# Mutating a minibinder against an ASCH domain-containing protein

The target is an ASCH domain-containing protein from Actinomycetes.

Target sequence: MLTSRTWELVRARGSRLDISDRLVRRNGRDAVVVYRWEIAPRWEEEHHIEIAIAQVDATGLVLVRSELLSCWPYRYEELEVELHRVGLRTEVSTFDLEAENYMVVASKV

Starting binder sequence: MSKDAIIRISDEDDNRFIVLSSGMTLREALELIGQNYDALRSGESVIYRDSDGRVFHIFLEDDEWIIRRIA

Predicted starting complex, target first:
């Protein structure tokens, strides 16, 4: 099984800033996660996502980690082509243009 | 060639995002999974070093393929 972002939806929403809707636990402290999406005009261009973690302490929110990631989105059809190319067959797919994520169960033969 | 997947945010929490690859293309990642399919299904893991010297851990966790950069 693999899970993937629905890149068609991510690109359609465009460049934006998202904040996690709930606190996460990190090193015994509450934290929030901030996502900054940088969407390129074309699929084949480099896209970016910045992931920042801010922890709550006595003084407020303190940034403890920030990473900028390069990524190259892919269409669902491209994922299926690449799965088939390596000899895997899709048995289950939850791909949906309206869902932020989907999962694929694929097996050999 | 460098492509990044969405990174898991906390080692302590269940995040629904799985790193497909960190610094790999979709094609490269699926080639490694395909070549090692039987070993991964049996519970083995794979250490892969690319031509740039990056090191990845490839394994199956809760029936999901994980590729994590470790160096």
């Amino acid at each position: 099984m693999l899970t993937s972002r629905t890149w068609e939806l991510v690109r359609a929403r465009g460049s934006r800033l998202d904040i996690s809707d709930r606190l996460v636990r990190r090193n015994g402290r509450d934290a929030v996660v901030v996502y900054r999406w940088e969407i390129a005009p074309r699929w084949e261009e480099e896209h970016h996502i910045e992931i920042a973690i801010a922890q709550v302490d006595a003084t407020g929110l303190v940034l403890v980690r920030s990473e900028l990631l390069s990524c190259w989105p892919y269409r669902y059809e491209e994922l299926e082509v690449e799965l088939h190319r390596v000899g895997l067959r899709t048995e289950v797919s939850t791909f949906d243009l309206e869902a932020e994520n989907y999962m694929v169960v694929a097996s050999k033969v | 060639m460098s492509k990044d997947a969405i990174i898991r945010i906390s080692d302590e929490d269940d995040n629904r995002f799985i790193v497909l690859s960190s610094g790999m293309t979709l094609r490269e990642a699926l080639e490694l999974i395909g070549q090692n399919y039987d070993a991964l299904r049996s519970g083995e893991s794979v250490i892969y070093r690319d031509s740039d010297g990056r090191v990845f851990h490839i394994f199956l966790e809760d029936d999901e393929w994980i590729i994590r950069r470790i160096a």

All structures, and the effect of every mutation, are inferred from computer predictions rather than measured.

## The binder's helices and third strand

Problem: Binder Leu26 rests against target Tyr74, Leu79 and Glu82, while binder Glu64 touches target Met1 and hydrogen-bonds to target Thr3. Should L26F/E64Q bind worse than the parent sequence, meaning the best design so far?

Solution: Yes, it is predicted to bind worse, and it has no reliable pose. Phenylalanine may be too bulky for this site, but the two mutations cannot be judged separately.

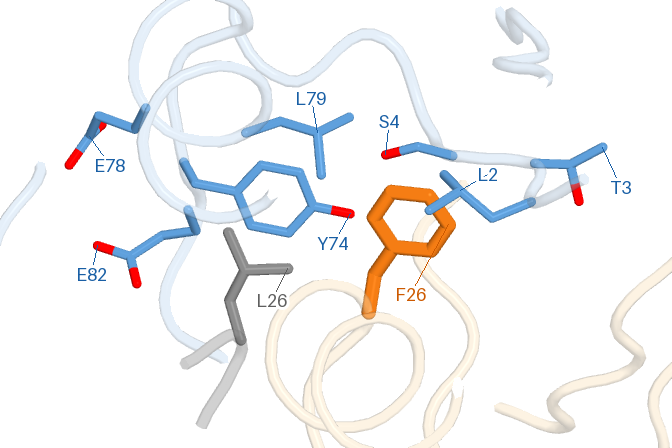
L26F near target Tyr74, Leu79 and Glu82, with the old side chain gray, the new one orange and target residues blue. The close-ups each come from a single predicted structure, whose polar contacts are dashed; the text counts only contacts that most of the models share.

Problem: Binder Asp4 grazes target Leu69, Ser70 and Cys71. Binder Arg27 forms a salt bridge with target Glu82, close to the like charge of target Arg85. How does D4N/R27V fare against the parent sequence?

Solution: It is predicted to fare worse and cannot be placed with confidence. Losing the salt bridge may outweigh any relief from repulsion, though D4N could also contribute.

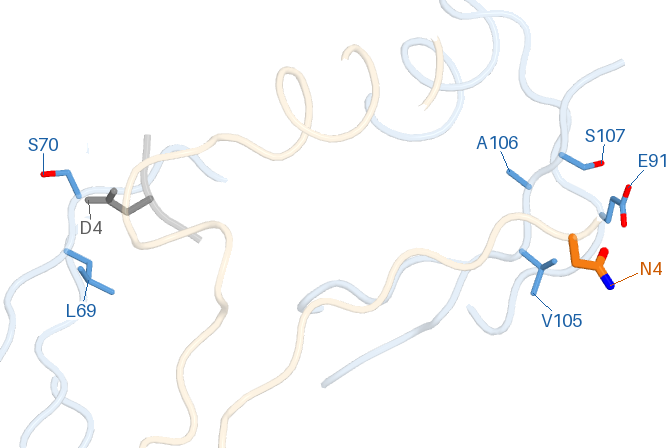
D4N with target Leu69 and Ser70.

Problem: Binder Ala5 only brushes target Leu69, and binder Glu64 meets target Met1 and Thr3. Were the binder to carry A5E/E64N, how would it fare?

Solution: Likely worse, so the starting design remains the parent sequence. No dependable pose emerges. The shorter asparagine might fall short of target Thr3, but either mutation could be responsible.

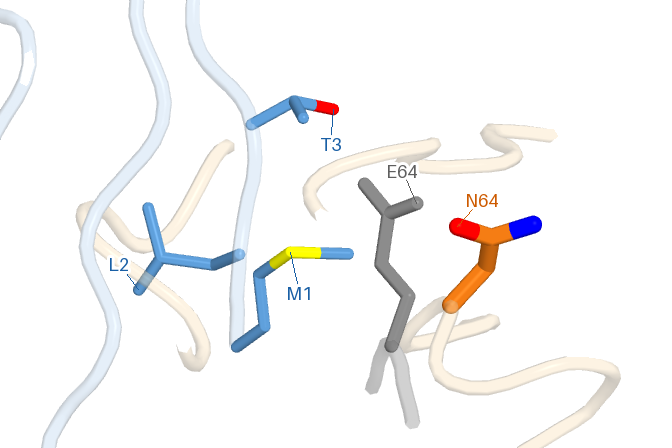
E64N beside target Met1, Leu2 and Thr3.

## The first helix and the loop after it

Problem: Binder Asp13, in the first helix, has no lasting target contact, and Ile18, in the following loop, skims target Thr3. Does D13Y/I18D leave affinity intact?

Solution: Predicted affinity actually increases, and this design becomes the parent sequence. The binder shifts, bringing its Asp18 against target Ser4, while Tyr13 finds no steady partner. Aspartate may suit that polar spot, but neither mutation can take the credit alone.

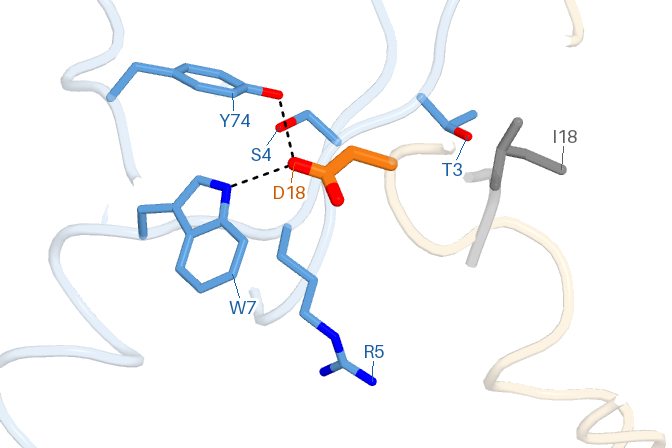
I18D among target Thr3, Ser4, Arg5 and Trp7.

Problem: In this pose, binder Ala5 has no consistent contact with the target. Should A5E alone bind worse than the parent sequence?

Solution: No, it is predicted to bind better and is carried forward. The pose moves again: Glu5 forms a salt bridge with target Arg26, and binder Met1 gains contacts with target Ile53 and Arg65. Charge pairing is a plausible reason. The earlier A5E/E64N design had a different parent sequence, so its loss still cannot be pinned on E64N.

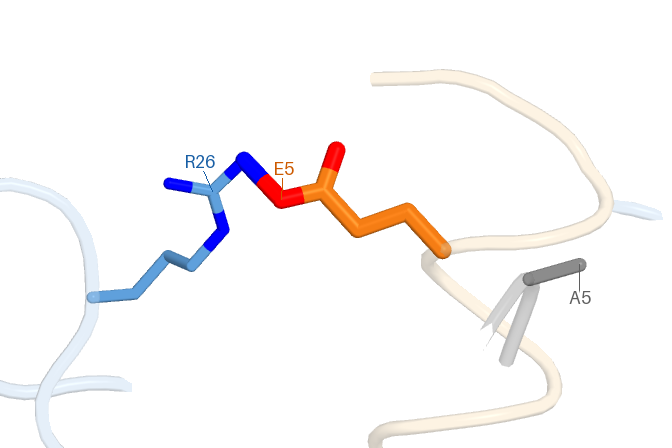
A5E with target Arg26.

Problem: Binder Tyr13 now lies against target Ser20, Arg22 and Val24 and hydrogen-bonds to target Asp21. How does the reversion Y13D fare?

Solution: It fares far worse in the prediction. Asp13 holds no steady contact, the binder shifts, and its Met1 and Lys3 lose contacts too. This single mutation shows that tyrosine matters here, probably because its ring and hydroxyl reach a surface that aspartate cannot.

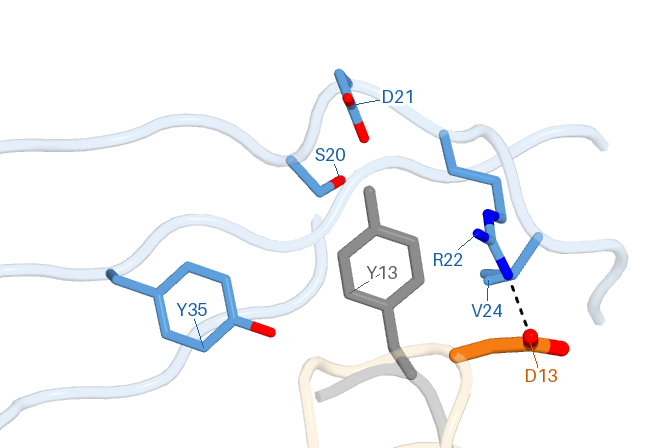
Y13D near target Ser20, Asp21, Arg22 and Val24.

## The third strand, second helix and nearby loops

Problem: Binder Asn15 hydrogen-bonds to target Asn101. Binder Trp65 pairs its backbone with target Met1 and nestles among target Met1, Leu2, Leu88 and Ala106. How would a binder carrying N15W/W65Y compare with the parent sequence?

Solution: Likely far worse, with no trustworthy pose. Tyrosine may fill the hydrophobic site less completely, although a bulky tryptophan at loop position 15 could also be costly.

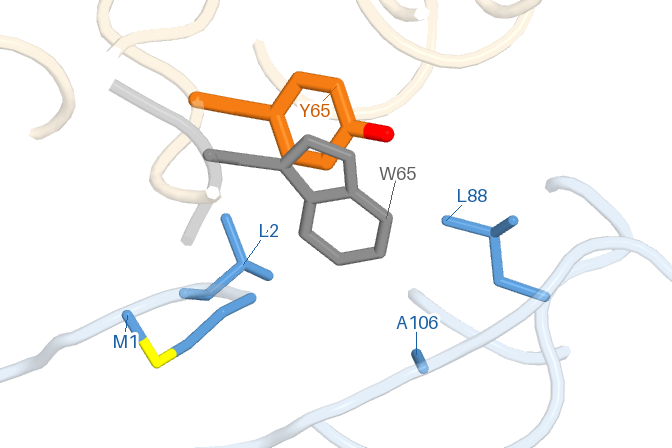
W65Y among target Met1, Leu2, Leu88 and Ala106.

Problem: Binder Arg27 pairs with target Glu82, and binder Trp65 occupies that same hydrophobic site. Does R27H/W65M preserve affinity?

Solution: No, predicted affinity drops sharply and the pose becomes uncertain. Histidine is mostly uncharged and methionine lacks a broad ring, so both the salt bridge and the packing may suffer.

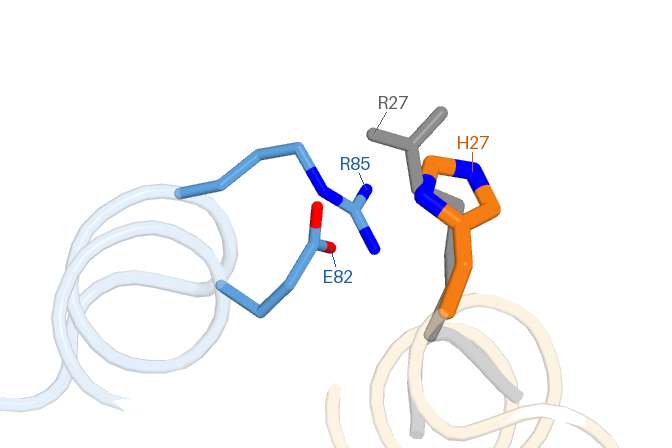
R27H beside target Glu82 and Arg85.

Problem: Gly23, in a binder loop, lightly touches target Ser70 and Trp72. Should G23I bind worse than the parent sequence?

Solution: No, predicted binding is about the same, and the mutation is not kept. Ile23 merely grazes target Trp72. Binder Asp18 and Ser21 gain contacts with target Arg5 and Trp7, respectively, while binder Glu31 loses its salt bridge to target Arg85. These changes may cancel.

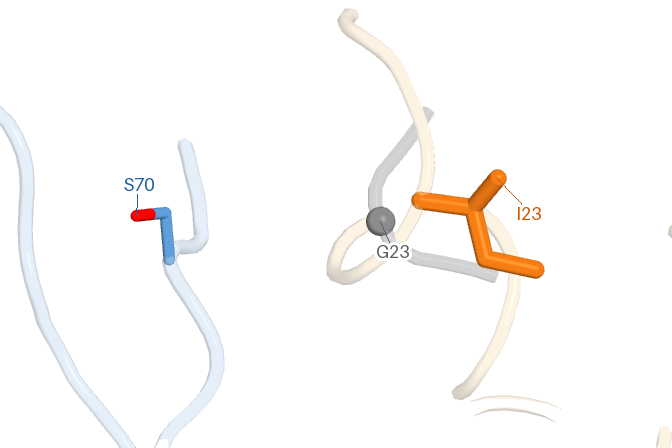
G23I next to target Ser70.

Problem: In the parent sequence, Glu31 of the second helix makes that salt bridge with target Arg85. Were the binder to carry E31R, how would it fare?

Solution: Likely far worse, and no clear pose is found. Reversing the charge probably turns attraction into repulsion, where binder Arg27 already sits near target Arg85.

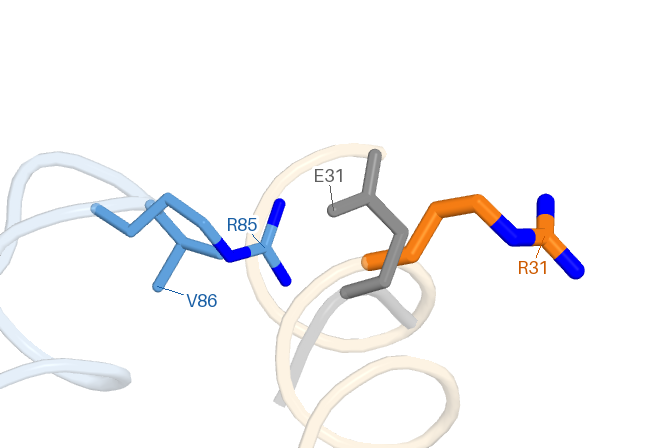
E31R with target Arg85 and Val86.

## The binder's N-terminal region and other contacts

Problem: Binder Glu5 forms a salt bridge with target Arg26, and binder Glu12 just reaches target Arg22. Does E5I/E12V leave affinity intact?

Solution: No, predicted affinity drops. In a shifted pose, Ile5 meets target Tyr74 and Val12 has no steady partner. Binder Phe17 gains target Ile51, but binder Met1 leaves target Ile53 and Arg65. Removing two acids near target arginines may loosen the first helix.

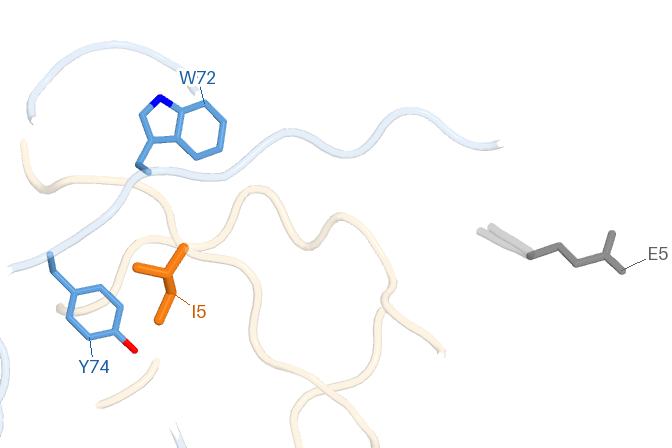
E5I near target Trp72 and Tyr74.

Problem: Binder Ser2 brushes target Arg65, and binder Leu26 sits against target Tyr74, Leu79 and Glu82. How does S2W/L26R compare with the parent sequence?

Solution: It is predicted to fare far worse, without a reliable pose. Arginine may be poorly suited to a partly hydrophobic site, but the share due to S2W is unknown.

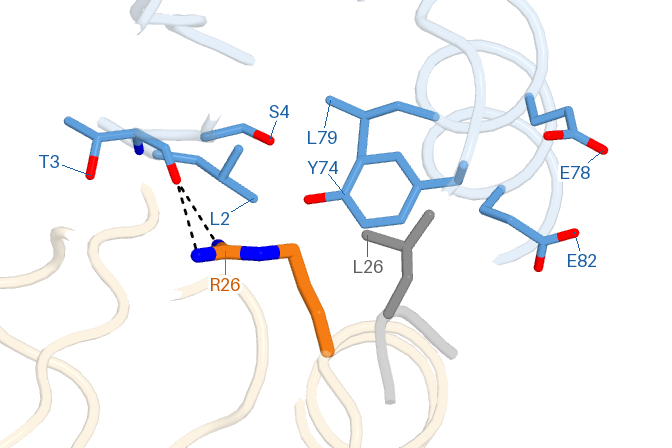
L26R among target Tyr74, Glu78, Leu79 and Glu82.

Problem: Binder Ser2 has only that slight contact with target Arg65, while binder Asp63 shares a backbone hydrogen bond with target Met1. Should S2A/D63V bind worse?

Solution: Yes, it is expected to bind far worse, and its placement is uncertain. A backbone bond needs no particular side chain, so the contacts do not explain this directly. Branched valine might distort the loop before the third strand, though S2A is not ruled out.

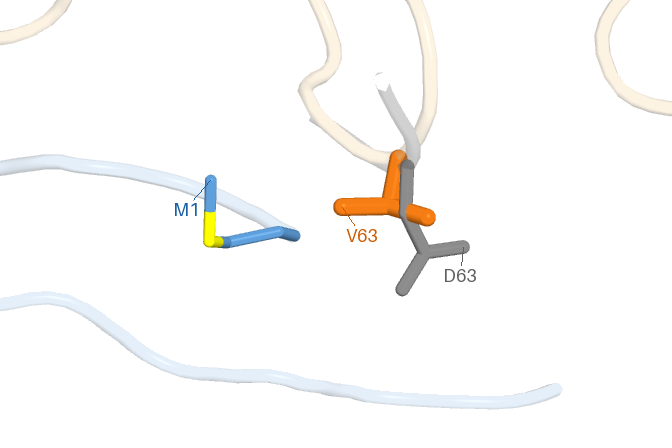
D63V beside target Met1.

Problem: Binder Ile6 lies across target Ile51, Arg65, Ser66 and Glu67, and binder Asp38 forms a salt bridge with target Lys108. How would a binder with I6Y/D38E fare?

Solution: Likely far worse than the parent sequence. The pose shifts, taking Tyr6 to target Val24 and Arg25. Glu38 hardly reaches target Lys108, and binder Met1 loses contacts. Tyrosine may be too large for the original site, and the longer acid may also contribute.

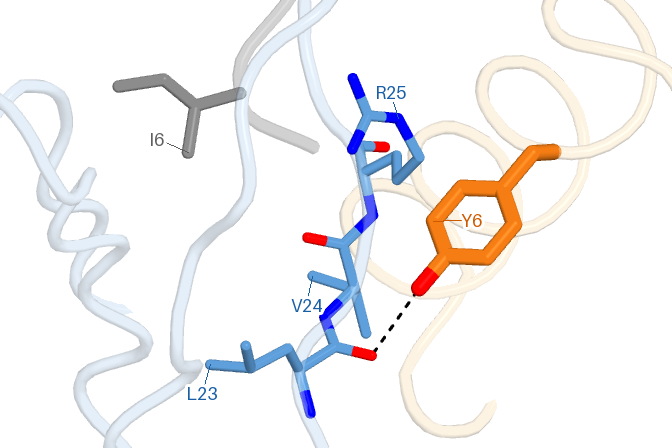
I6Y with target Leu23, Val24 and Arg25.

Problem: Binder Lys3 leans on target Glu67, while binder Arg16, in a loop, has no steady target partner. Does K3R/R16F preserve affinity?

Solution: Predicted affinity in fact rises, making this the new parent sequence. Arg3 adds a salt bridge with target Glu67, and Phe16 settles against target Arg5. Both may help, since arginine pairs well with a carboxylate, and an aromatic ring can lie on an arginine without charge repulsion.

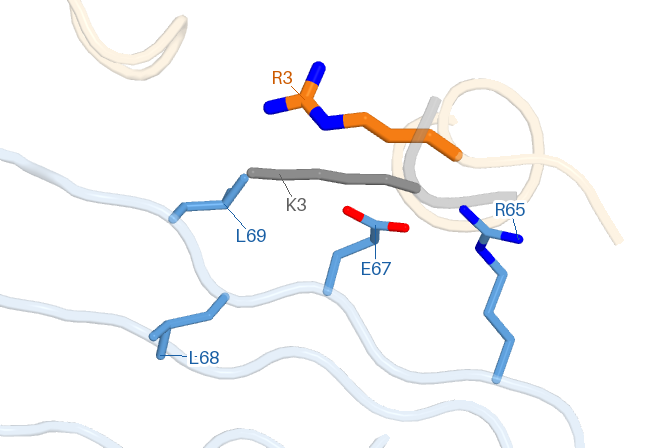
K3R near target Arg65, Glu67 and Leu69.

Problem: Binder Ile6 now touches target Ile51, Ile53, Arg65 and Ser66, and binder Leu20 rests on target Tyr74. How does I6V/L20R fare?

Solution: It is predicted to fare worse. Val6 retains only target Ile51, Arg20 makes no lasting contact, and binder Arg3 and Glu31 lose their salt bridges. Reduced hydrophobic packing at either mutated position is a likely cause.

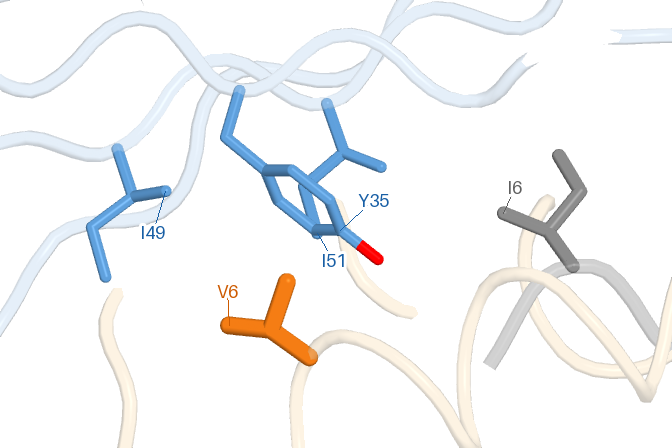
I6V beside target Tyr35, Ile49 and Ile51.

## Both helices and the loop between them

Problem: Tyr37, in the binder's second helix, fits against target Leu88, Ser107 and Lys108 and hydrogen-bonds to the backbone of that lysine. Should Y37W bind worse than the parent sequence?

Solution: Yes, predicted binding is far worse, with no dependable pose. Tryptophan is larger and lacks the hydroxyl, so it probably cannot reproduce tyrosine's fit.

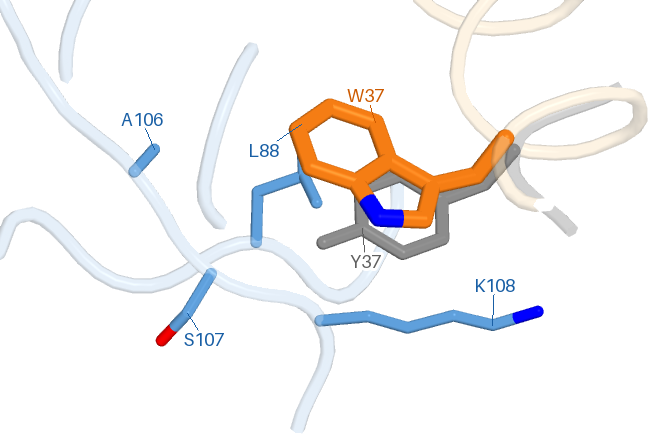
Y37W among target Leu88, Ala106, Ser107 and Lys108.

Problem: Val19, in the binder loop, makes no consistent target contact. How does V19I compare with the parent sequence?

Solution: It is predicted to fare about equally and is not carried forward. Ile19 reaches target Tyr74, and binder Glu12 gains a backbone hydrogen bond to target Arg22. The contacts do not explain why these additions bring no gain.

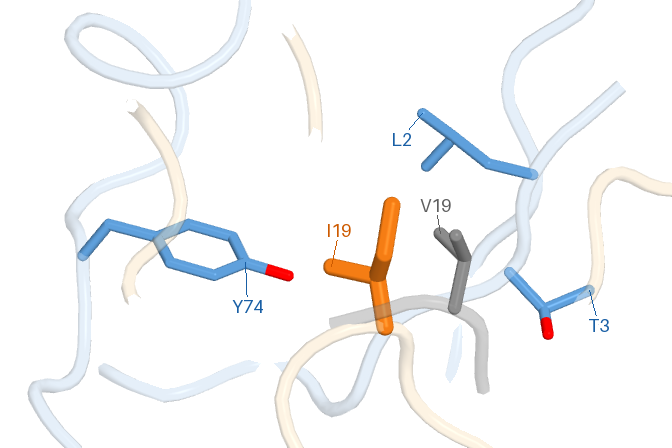
V19I with target Leu2, Thr3 and Tyr74.

Problem: Binder Ser10, in the first helix, touches target Tyr35 and Ile51 and hydrogen-bonds to the tyrosine. Binder Ser22, in the loop, has no steady partner. Were the binder to carry S10A/S22D, how would it fare?

Solution: Likely better, and both mutations are kept. Ala10 retains both neighbors and hydrogen-bonds to target Tyr35 through its backbone. Asp22 meets target Leu69 and bonds to the backbone of target Ser70, while the backbone of binder Gly23 gains hydrogen bonds to target Ser70 and Trp72. Alanine may steady the helix and aspartate may secure the loop, but their effects are not separated.

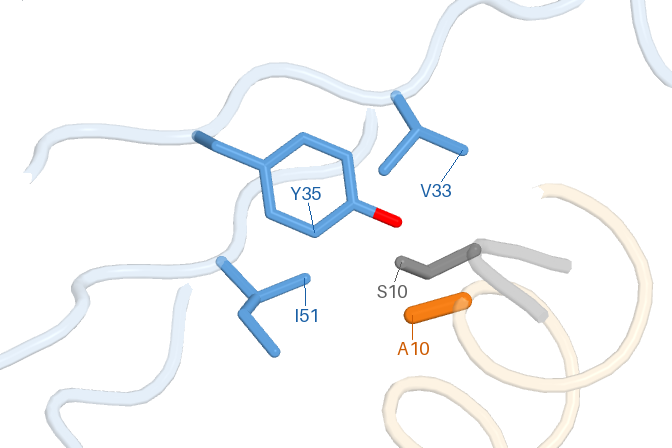
S10A near target Val33, Tyr35 and Ile51.

## The whole interface

The best design carries K3R/A5E/S10A/D13Y/R16F/I18D/S22D. It is predicted to bind far better than the starting design, with a confidently modelled interface.

Final binder sequence: MSRDEIIRIADEYDNFFDVLSDGMTLREALELIGQNYDALRSGESVIYRDSDGRVFHIFLEDDEWIIRRIA

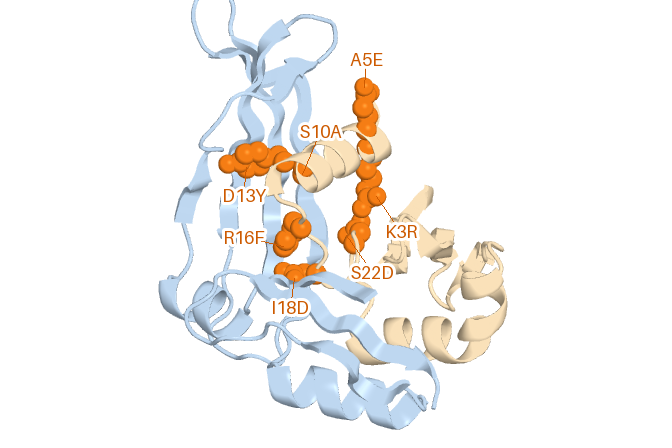
The final complex, with the target pale blue, the binder pale orange and side chains that differ from the start as orange spheres.

The predictions favor keeping the binder's original anchors. These are leucines at 26 and 30 against the target helix around Glu82, Tyr37 by target Leu88 and Lys108, and Trp65 among target Met1, Leu2, Leu88 and Ala106. Binder Asp63 and Glu64 hold the target's N-terminus, while binder Arg27, Glu31 and Asp38 complement target Glu82, Arg85 and Lys108, respectively.

In the first helix, they favor tyrosine at 13, isoleucine at 6 and a small residue at 10, with arginine at 3 facing target Glu67 and an acid at 5. The salt bridges of binder Glu5 and Glu31 are absent from the final model, although single mutations support both residues. In the loop, the favored design has an aromatic ring at 16 and hydrogen-bonding aspartates at 18 and 22.

The predictions argue most clearly against arginine at binder position 31, tryptophan at 37 and aspartate at 13. Designs that resize Ile6 or replace Leu26, Arg27, Asp63, Glu64 or Trp65 also fare worse, but those warnings rest on paired mutations and are less certain.